Interviewer: The target is a peptidyl-prolyl cis-trans isomerase from Hymenobacter, possibly a single domain of it.

Its sequence is: MTHRATRRWQLCAAFGLTLALATGSARAQDAGAKPAVPTTPTAPTAGADTTKLVEQRTPKGVRYAFRELGTGPLPKAGSRVAVRYTGFLPNGRIFDATEAWGAPLRFRVGRLEVIAGWDEVLPLLPVGSRVRVWIPAALAYGAKGVRHPDDDSRYLIPPDTELVFELQVLSVR

The starting design, a 67-residue minibinder, is: QNPPPVTEEDLENMSEEELKQIQREFERIQRNAGDGDEEADEFYSRYAFDIIELFLLLRRLIRKKQQ

Modelled complex:
């Protein structure tokens, strides 16, 4: 059997994060750019418009852009949603998608049943939306990453990796 | 008083068949989640992982047992 040192799961503070010191030049976003937290897109698009994606940002740094703005209700904390997704590494490689299990992923919002970045952005996504989402590593799998299911000497999601998702919000209850 | 959540070490010590039973239950829970979803809440509360992480870990461990 492999003799790899067994590491205990260390929770990264995937939520109530610690005050990580920015090193280097991470201060390009001196917060003055867009201070307001818009509650929802102000001008919903009635149909699919493919001219361009307008990027928005949550307070903790999740970026998202609607491909299609849904007309249904916004999910709330505690709501159970059904979502389809495709997850990408920054190099474009798909690491996971809902078709792998044939059904939408169902979970409660705001309960850390999914990564913190999803919990942060989902209340901003009306049911029916199709959205591209960029989730910083600290709100995803952080320094731990995720081991490859076929070869645990390799990572499926390397440590400290931003994730990109295409999300479709199907329902909320 | 609740038992501690199941960890990766606990899953590593299970047999392939036990892991496959968990995987089948996971798939059934996801497919059949209805209003209220108390069964799903109880199921996910057993594990120290988010849903996607649990899904991926089960695949990895089952594959490892098959080697």
């Amino acid at each position: 059997m492999t003799h790899r040192a067994t590491r205990r799961w260390q929770l990264c503070a995937a939520f109530g994060l610690t005050l990580a010191l920015a090193t280097g030049s991470a201060r390009a976003q001196d917060a003055g750019a867009k201070p307001a937290v818009p509650t929802t897109p102000t001008a919903p698009t009635a149909g699919a418009d493919t001219t361009k994606l307008v990027e928005q940002r949550t307070p903790k740094g999740v970026r998202y852009a609607f491909r299609e703005l849904g007309t249904g209700p916004l999910p709330k904390a505690g709501s159970r949603v059904a979502v389809r997704y495709t997850g990408f590494l920054p190099n474009g490689r798909i690491f996971d998608a809902t078709e792998a299990w044939g059904a939408p992923l169902r979970f409660r919002v705001g309960r850390l049943e999914v990564i913190a970045g999803w919990d942060e952005v989902l209340p901003l996504l009306p049911v029916g939306s199709r959205v591209r989402v960029w989730i910083p590593a600290a709100l995803a799998y952080g320094a731990k990453g995720v081991r490859h299911p076929d070869d645990d000497s390799r990572y499926l999601i390397p440590p400290d990796t931003e994730l990109v998702f295409e999300l479709q919000v199907l329902s909320v209850r | 008083q609740n038992p501690p959540p199941v960890t990766e070490e606990d899953l590593e010590n299970m047999s392939e068949e036990e892991l496959k039973q968990i995987q089948r239950e996971f798939e059934r829970i996801q497919r059949n989640a209805g209003d209220g979803d108390e069964e799903a809440d109880e199921f996910y509360s057993r594990y120290a992982f988010d849903i996607i992480e649990l899904f991926l870990l089960l695949r990895r461990l089952i594959r490892k047992k098959q080697q």

What is the site like?

Designer: The target's strands present the basic R80, R106, R108 and R173, along with Y85, L105 and F107. Its loops supply E113, V114, Y141 and a stretch from K144 to D152. Every structure and binding outcome here is a computed prediction, not a measurement.

Interviewer: Each round mutates the parent, the best design so far. Does I51P make the binder stick better?

Designer: No, predicted binding is worse. In helix 4, I51 packs on the target's L105, F107 and E113 and makes a backbone hydrogen bond with E113. The variant has no reliable pose. Proline lacks a backbone NH, so it may disrupt that bond.

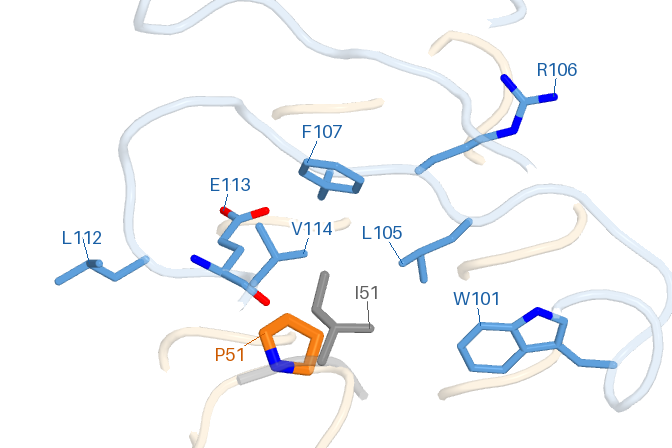
I51P near target L105, F107 and E113, with the old side chain gray, the new one orange and target residues blue. Only one of the repeated predictions is pictured each time, with dashes for its possible hydrogen bonds; the text follows the consensus of the predictions, so the two can differ.

Interviewer: Is R60Q likely to make it stickier?

Designer: No, likely less sticky. R60, in helix 4, lies along the target's R147 to P149 and forms a salt bridge with D152. Neutral glutamine cannot keep that bridge, which may be why no convincing pose emerges.

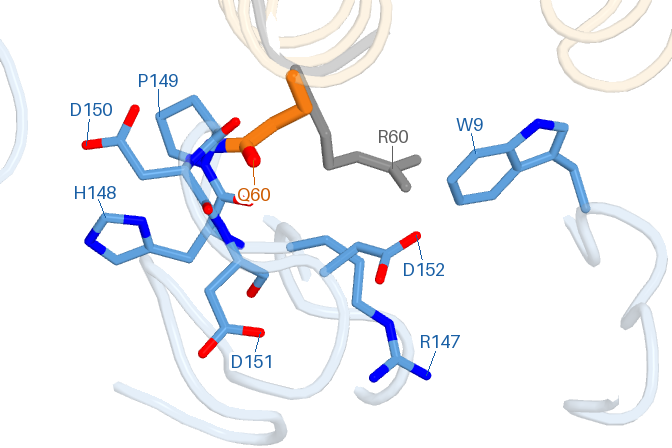
R60Q beside target R147, P149 and D152.

Interviewer: Should I51V count as a downgrade?

Designer: No, it is predicted to be a lateral move, so the parent stays. The pose shifts and valine loses the target's L105 and F107, but keeps the packing and backbone bond with E113. That suggests the bond matters more than side-chain length.

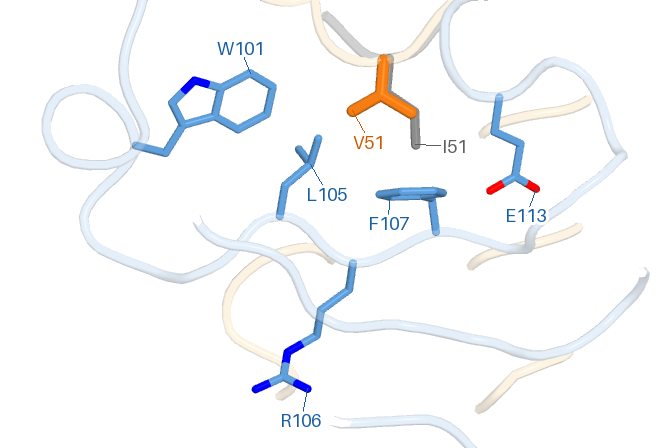
I51V with target L105, F107 and E113.

Interviewer: Does D50I reduce affinity?

Designer: Yes, predicted affinity falls. D50, in the loop before helix 4, rests against the target's V114 and Y141 and hydrogen-bonds to Y141. Isoleucine's side chain cannot make that bond, a plausible reason the placement becomes uncertain.

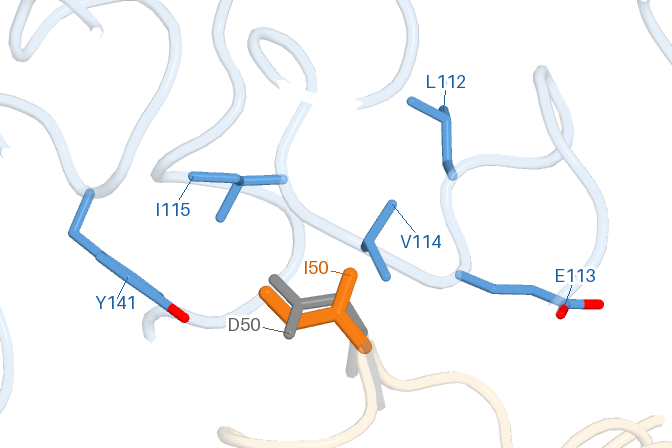
D50I near target V114 and Y141.

Interviewer: Does R60Y improve binding?

Designer: No, modelled binding worsens, with no dependable pose. Tyrosine offers packing surface but, like glutamine, no positive charge for the target's D152. Bulk apparently cannot replace the salt bridge.

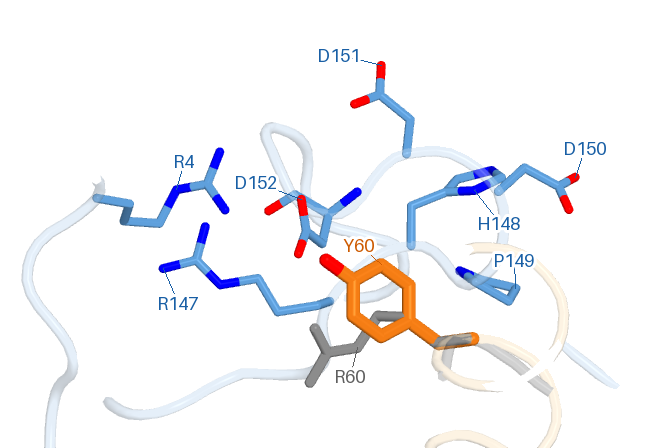
R60Y beside target H148, P149 and D152.

Interviewer: Would D35Y be stickier?

Designer: No, it is expected to be less sticky. D35, in helix 2, forms a salt bridge with the target's R173. Tyrosine removes an acid from beside an arginine-rich patch, perhaps explaining why the variant finds no clear pose.

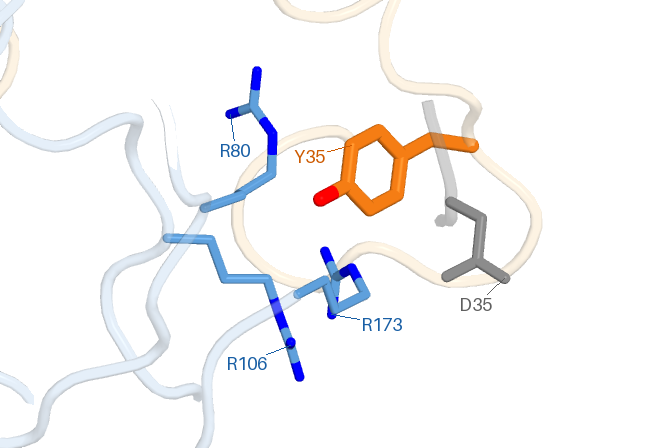
D35Y near target R80, R106 and R173.

Interviewer: Is Q30D a step down?

Designer: Yes, a predicted downgrade, without a trustworthy pose. Q30, also in helix 2, hydrogen-bonds to the backbone of the target's R106. Aspartate is shorter and lacks the amide donor, so it may miss that bond, however basic the neighbourhood.

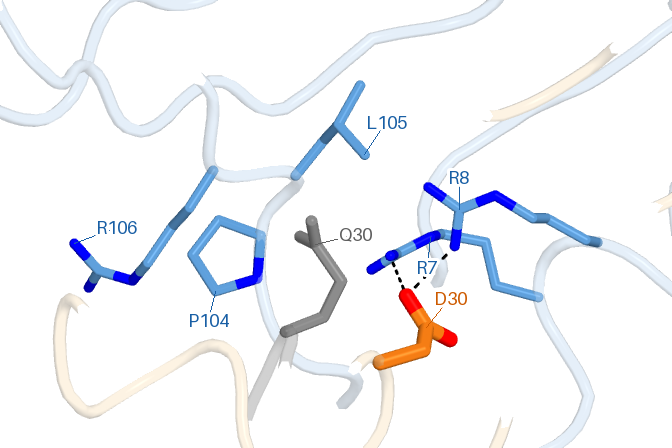
Q30D with target L105 and R106.

Interviewer: Does F49K cost affinity?

Designer: Yes, computed affinity drops and the pose becomes unreliable. F49, in the loop before helix 4, has no stable target contact, so contacts don't explain this. Its ring might support the binder's own structure.

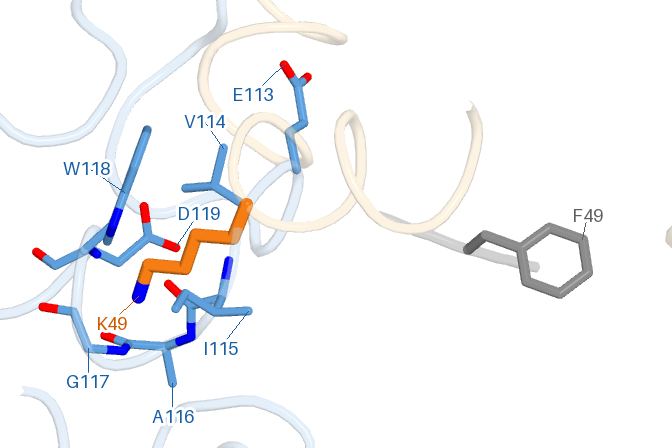
F49K near target E113, V114 and I115.

Interviewer: Does E8P help it stick?

Designer: No, predicted binding stays about level, and the parent stands. Neither residue at this helix 1 position holds a target contact. As the pose shifts, gains and losses elsewhere seem to cancel: the binder's D37 gains a salt bridge to R108, for example, while its D41 loses one to R80.

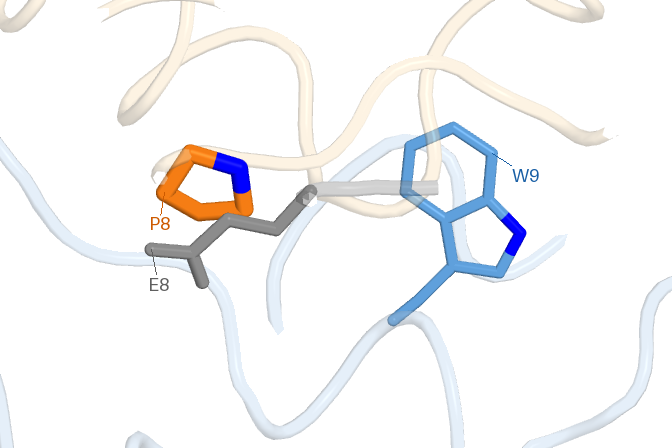
E8P with target W9.

Interviewer: Is L56F likely to be stickier?

Designer: Yes, likely far stickier, and it becomes the parent. In helix 4, leucine packs on the target's V146 and L156. Phenylalanine keeps L156 and trades V146 for D96 and P149, so the broader ring probably fills this space better. The pose also shifts, bringing the binder's Y44 against the target's E113.

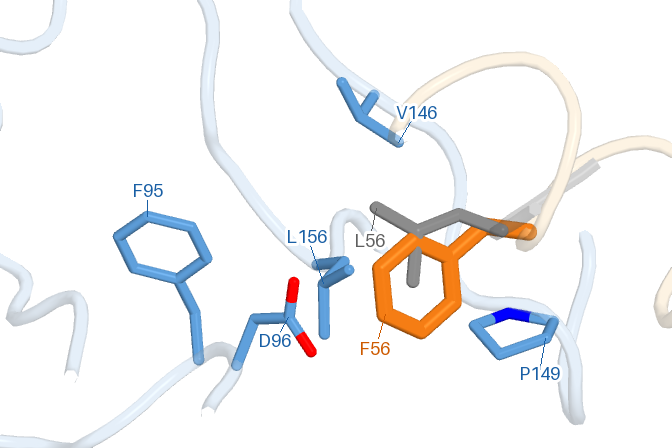
L56F among target D96, V146, P149 and L156.

Interviewer: Is R60K a downgrade from that parent?

Designer: Yes, the prediction is a downgrade. Lysine keeps the salt bridge to the target's D152 and the packing on P149, but loses R147. In the shifted pose, the binder's K64 also stops packing on D152. Charge alone seems insufficient, and arginine's reach and flat tip probably contribute.

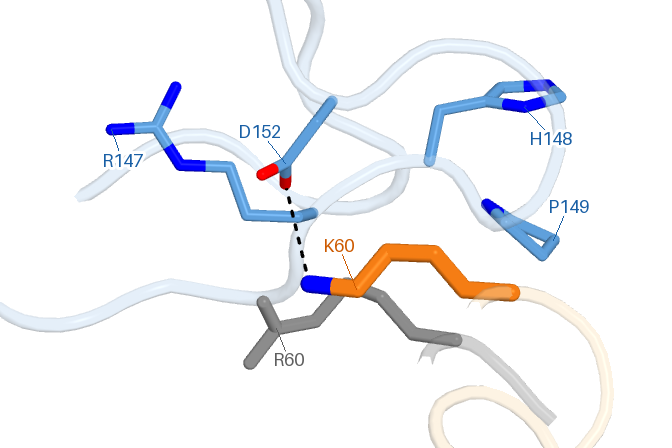
R60K with target R147, P149 and D152.

Interviewer: Does Y44V weaken affinity?

Designer: Yes, predicted affinity falls sharply, and no reliable pose remains. Y44, in helix 3, packs on the target's E113. Valine is probably too short to do so, and is also less suited to a helix.

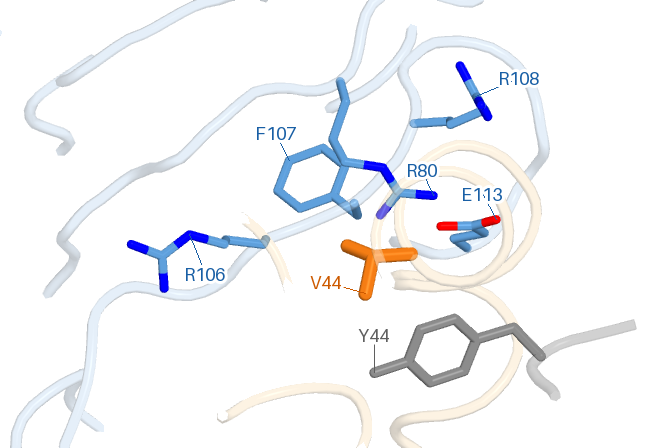
Y44V near target R108 and E113.

Interviewer: Does F49E make it bind better?

Designer: No, modelled binding is much worse, with the placement in doubt. F49 only grazes the target's K144 in this parent. Both charges have now fared poorly here, which hints that the loop needs a hydrophobic residue for its shape.

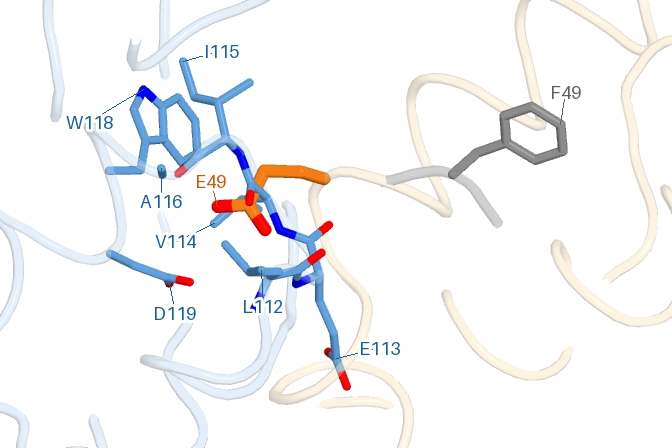
F49E near target E113, V114 and D119.

Interviewer: Might D41P be stickier?

Designer: No, likely far less sticky, with no settled pose. D41, in helix 3, forms salt bridges with the target's R80 and R108, though it also sits near the like-charged E113. Proline removes the acid and may bend the helix, and this round cannot separate those effects.

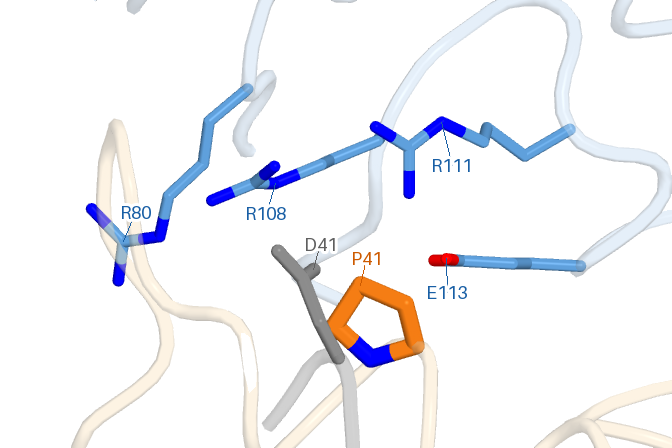
D41P with target R80, R108 and E113.

Interviewer: Would you call E8Q a downgrade?

Designer: Yes, a predicted downgrade. E8 now brushes the target's K144, whereas glutamine holds no contact and the pose shifts. A weak charge attraction may be lost. That is tentative, since proline was tolerated in the earlier parent, where E8 had no steady partner.

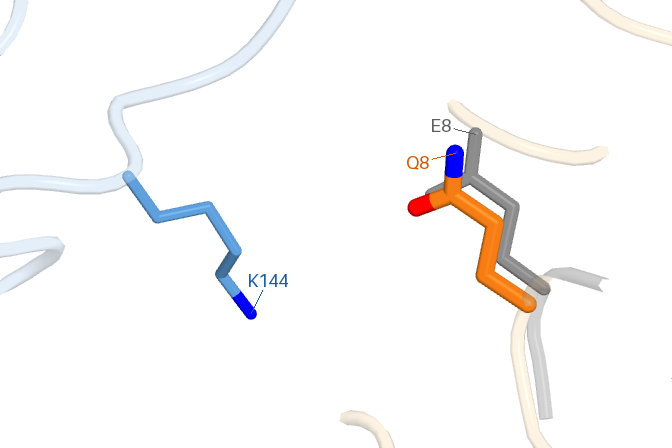
E8Q with target K144.

Interviewer: Does N32H lower affinity?

Designer: No, predicted affinity rises, making this the parent. Neither residue at this helix 2 position keeps a target contact, so the benefit looks indirect. The pose shifts, the binder's A33 gains a backbone hydrogen bond to R173, and its D41 gains a salt bridge to R111.

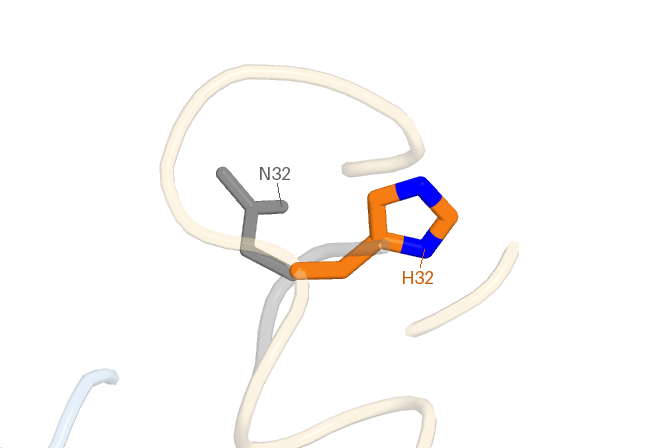
N32H, with no target residue close enough to be drawn.

Interviewer: On this parent, does I51P improve binding?

Designer: No, predicted binding is far worse, and the pose is uncertain. I51 here packs on the target's W101, F107 and E113, still with its backbone bond to E113. Again, proline probably disturbs that backbone pairing.

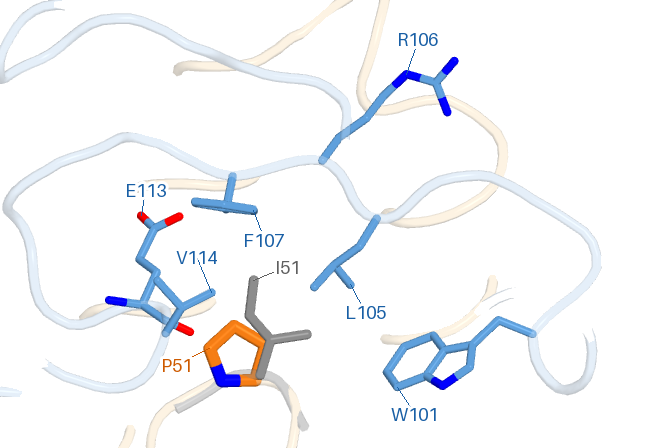
I51P near target W101, F107 and E113.

Interviewer: Is F55R likely to add stickiness?

Designer: Yes, likely stickier, and it is carried forward. In helix 4, F55 packs on the target's W101. Arginine instead hydrogen-bonds to Y85 and forms a salt bridge with D96. The shifted pose costs the binder's F26 and I51 their W101 contacts, and A33 its bond to R173, but the new polar pairing apparently outweighs that.

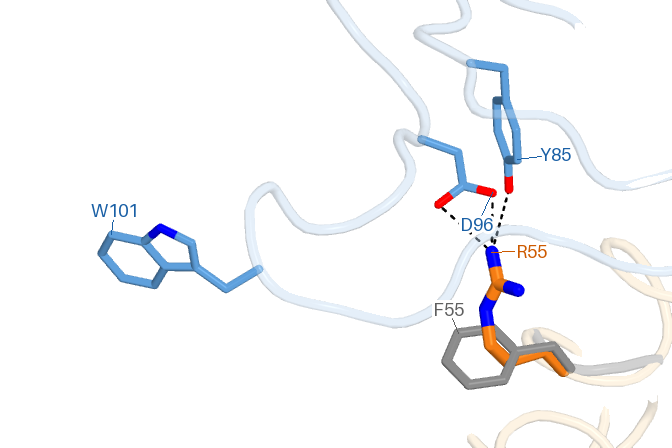
F55R with target Y85, D96 and W101.

Interviewer: Is E25R a downgrade?

Designer: No, it is essentially a lateral move in the predictions, so the parent stays. The pose shifts, but neither side chain at this helix 2 position engages the target steadily, which may be why reversing the charge matters little.

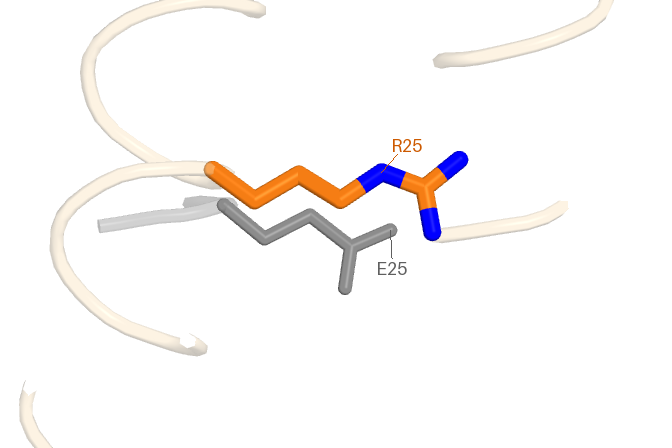
E25R, with no target residue close enough to be drawn.

Interviewer: Which design comes out best overall?

Designer: The one carrying L56F, N32H and F55R. It is predicted to bind far better than the start, with a confidently modelled interface.

Its sequence is: QNPPPVTEEDLENMSEEELKQIQREFERIQRHAGDGDEEADEFYSRYAFDIIELRFLLRRLIRKKQQ

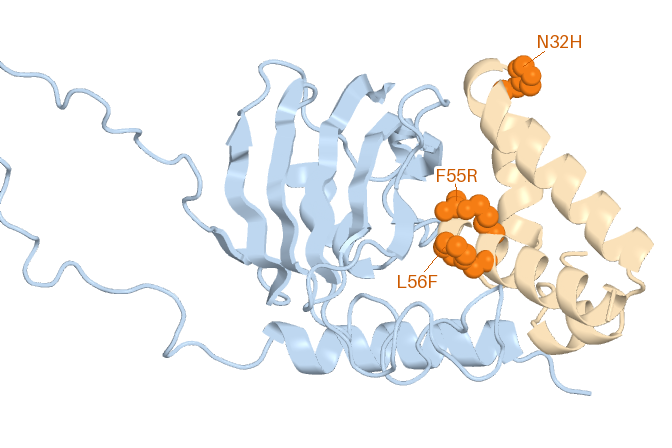
The final complex, with the target pale blue, the binder pale orange and side chains that differ from the start as orange spheres.

Interviewer: So what does this target want from a binder?

Designer: The predictions favor acids facing its arginine patch: the binder's D37 and D41 pair with R80, R108 and R173, and D35 is worth keeping. In the middle, they favor the binder's Y44 against E113, D50 bonded to Y141, and isoleucine or valine at 51 with its backbone bonded to E113.

Further along helix 4, they favor arginine at 55 for the target's Y85 and D96, phenylalanine at 56 against P149 and L156, and arginine specifically at 60 for D152, which the binder's R63 and K64 also reach. Histidine at 32 seems to help indirectly, and E8 ends up paired with the target's K144.

They disfavor proline at binder positions 41 and 51, either charge at 49, and shortening Q30 to aspartate or Y44 to valine. As positions 32 and 49 suggest, a residue with little target contact is not necessarily free to change.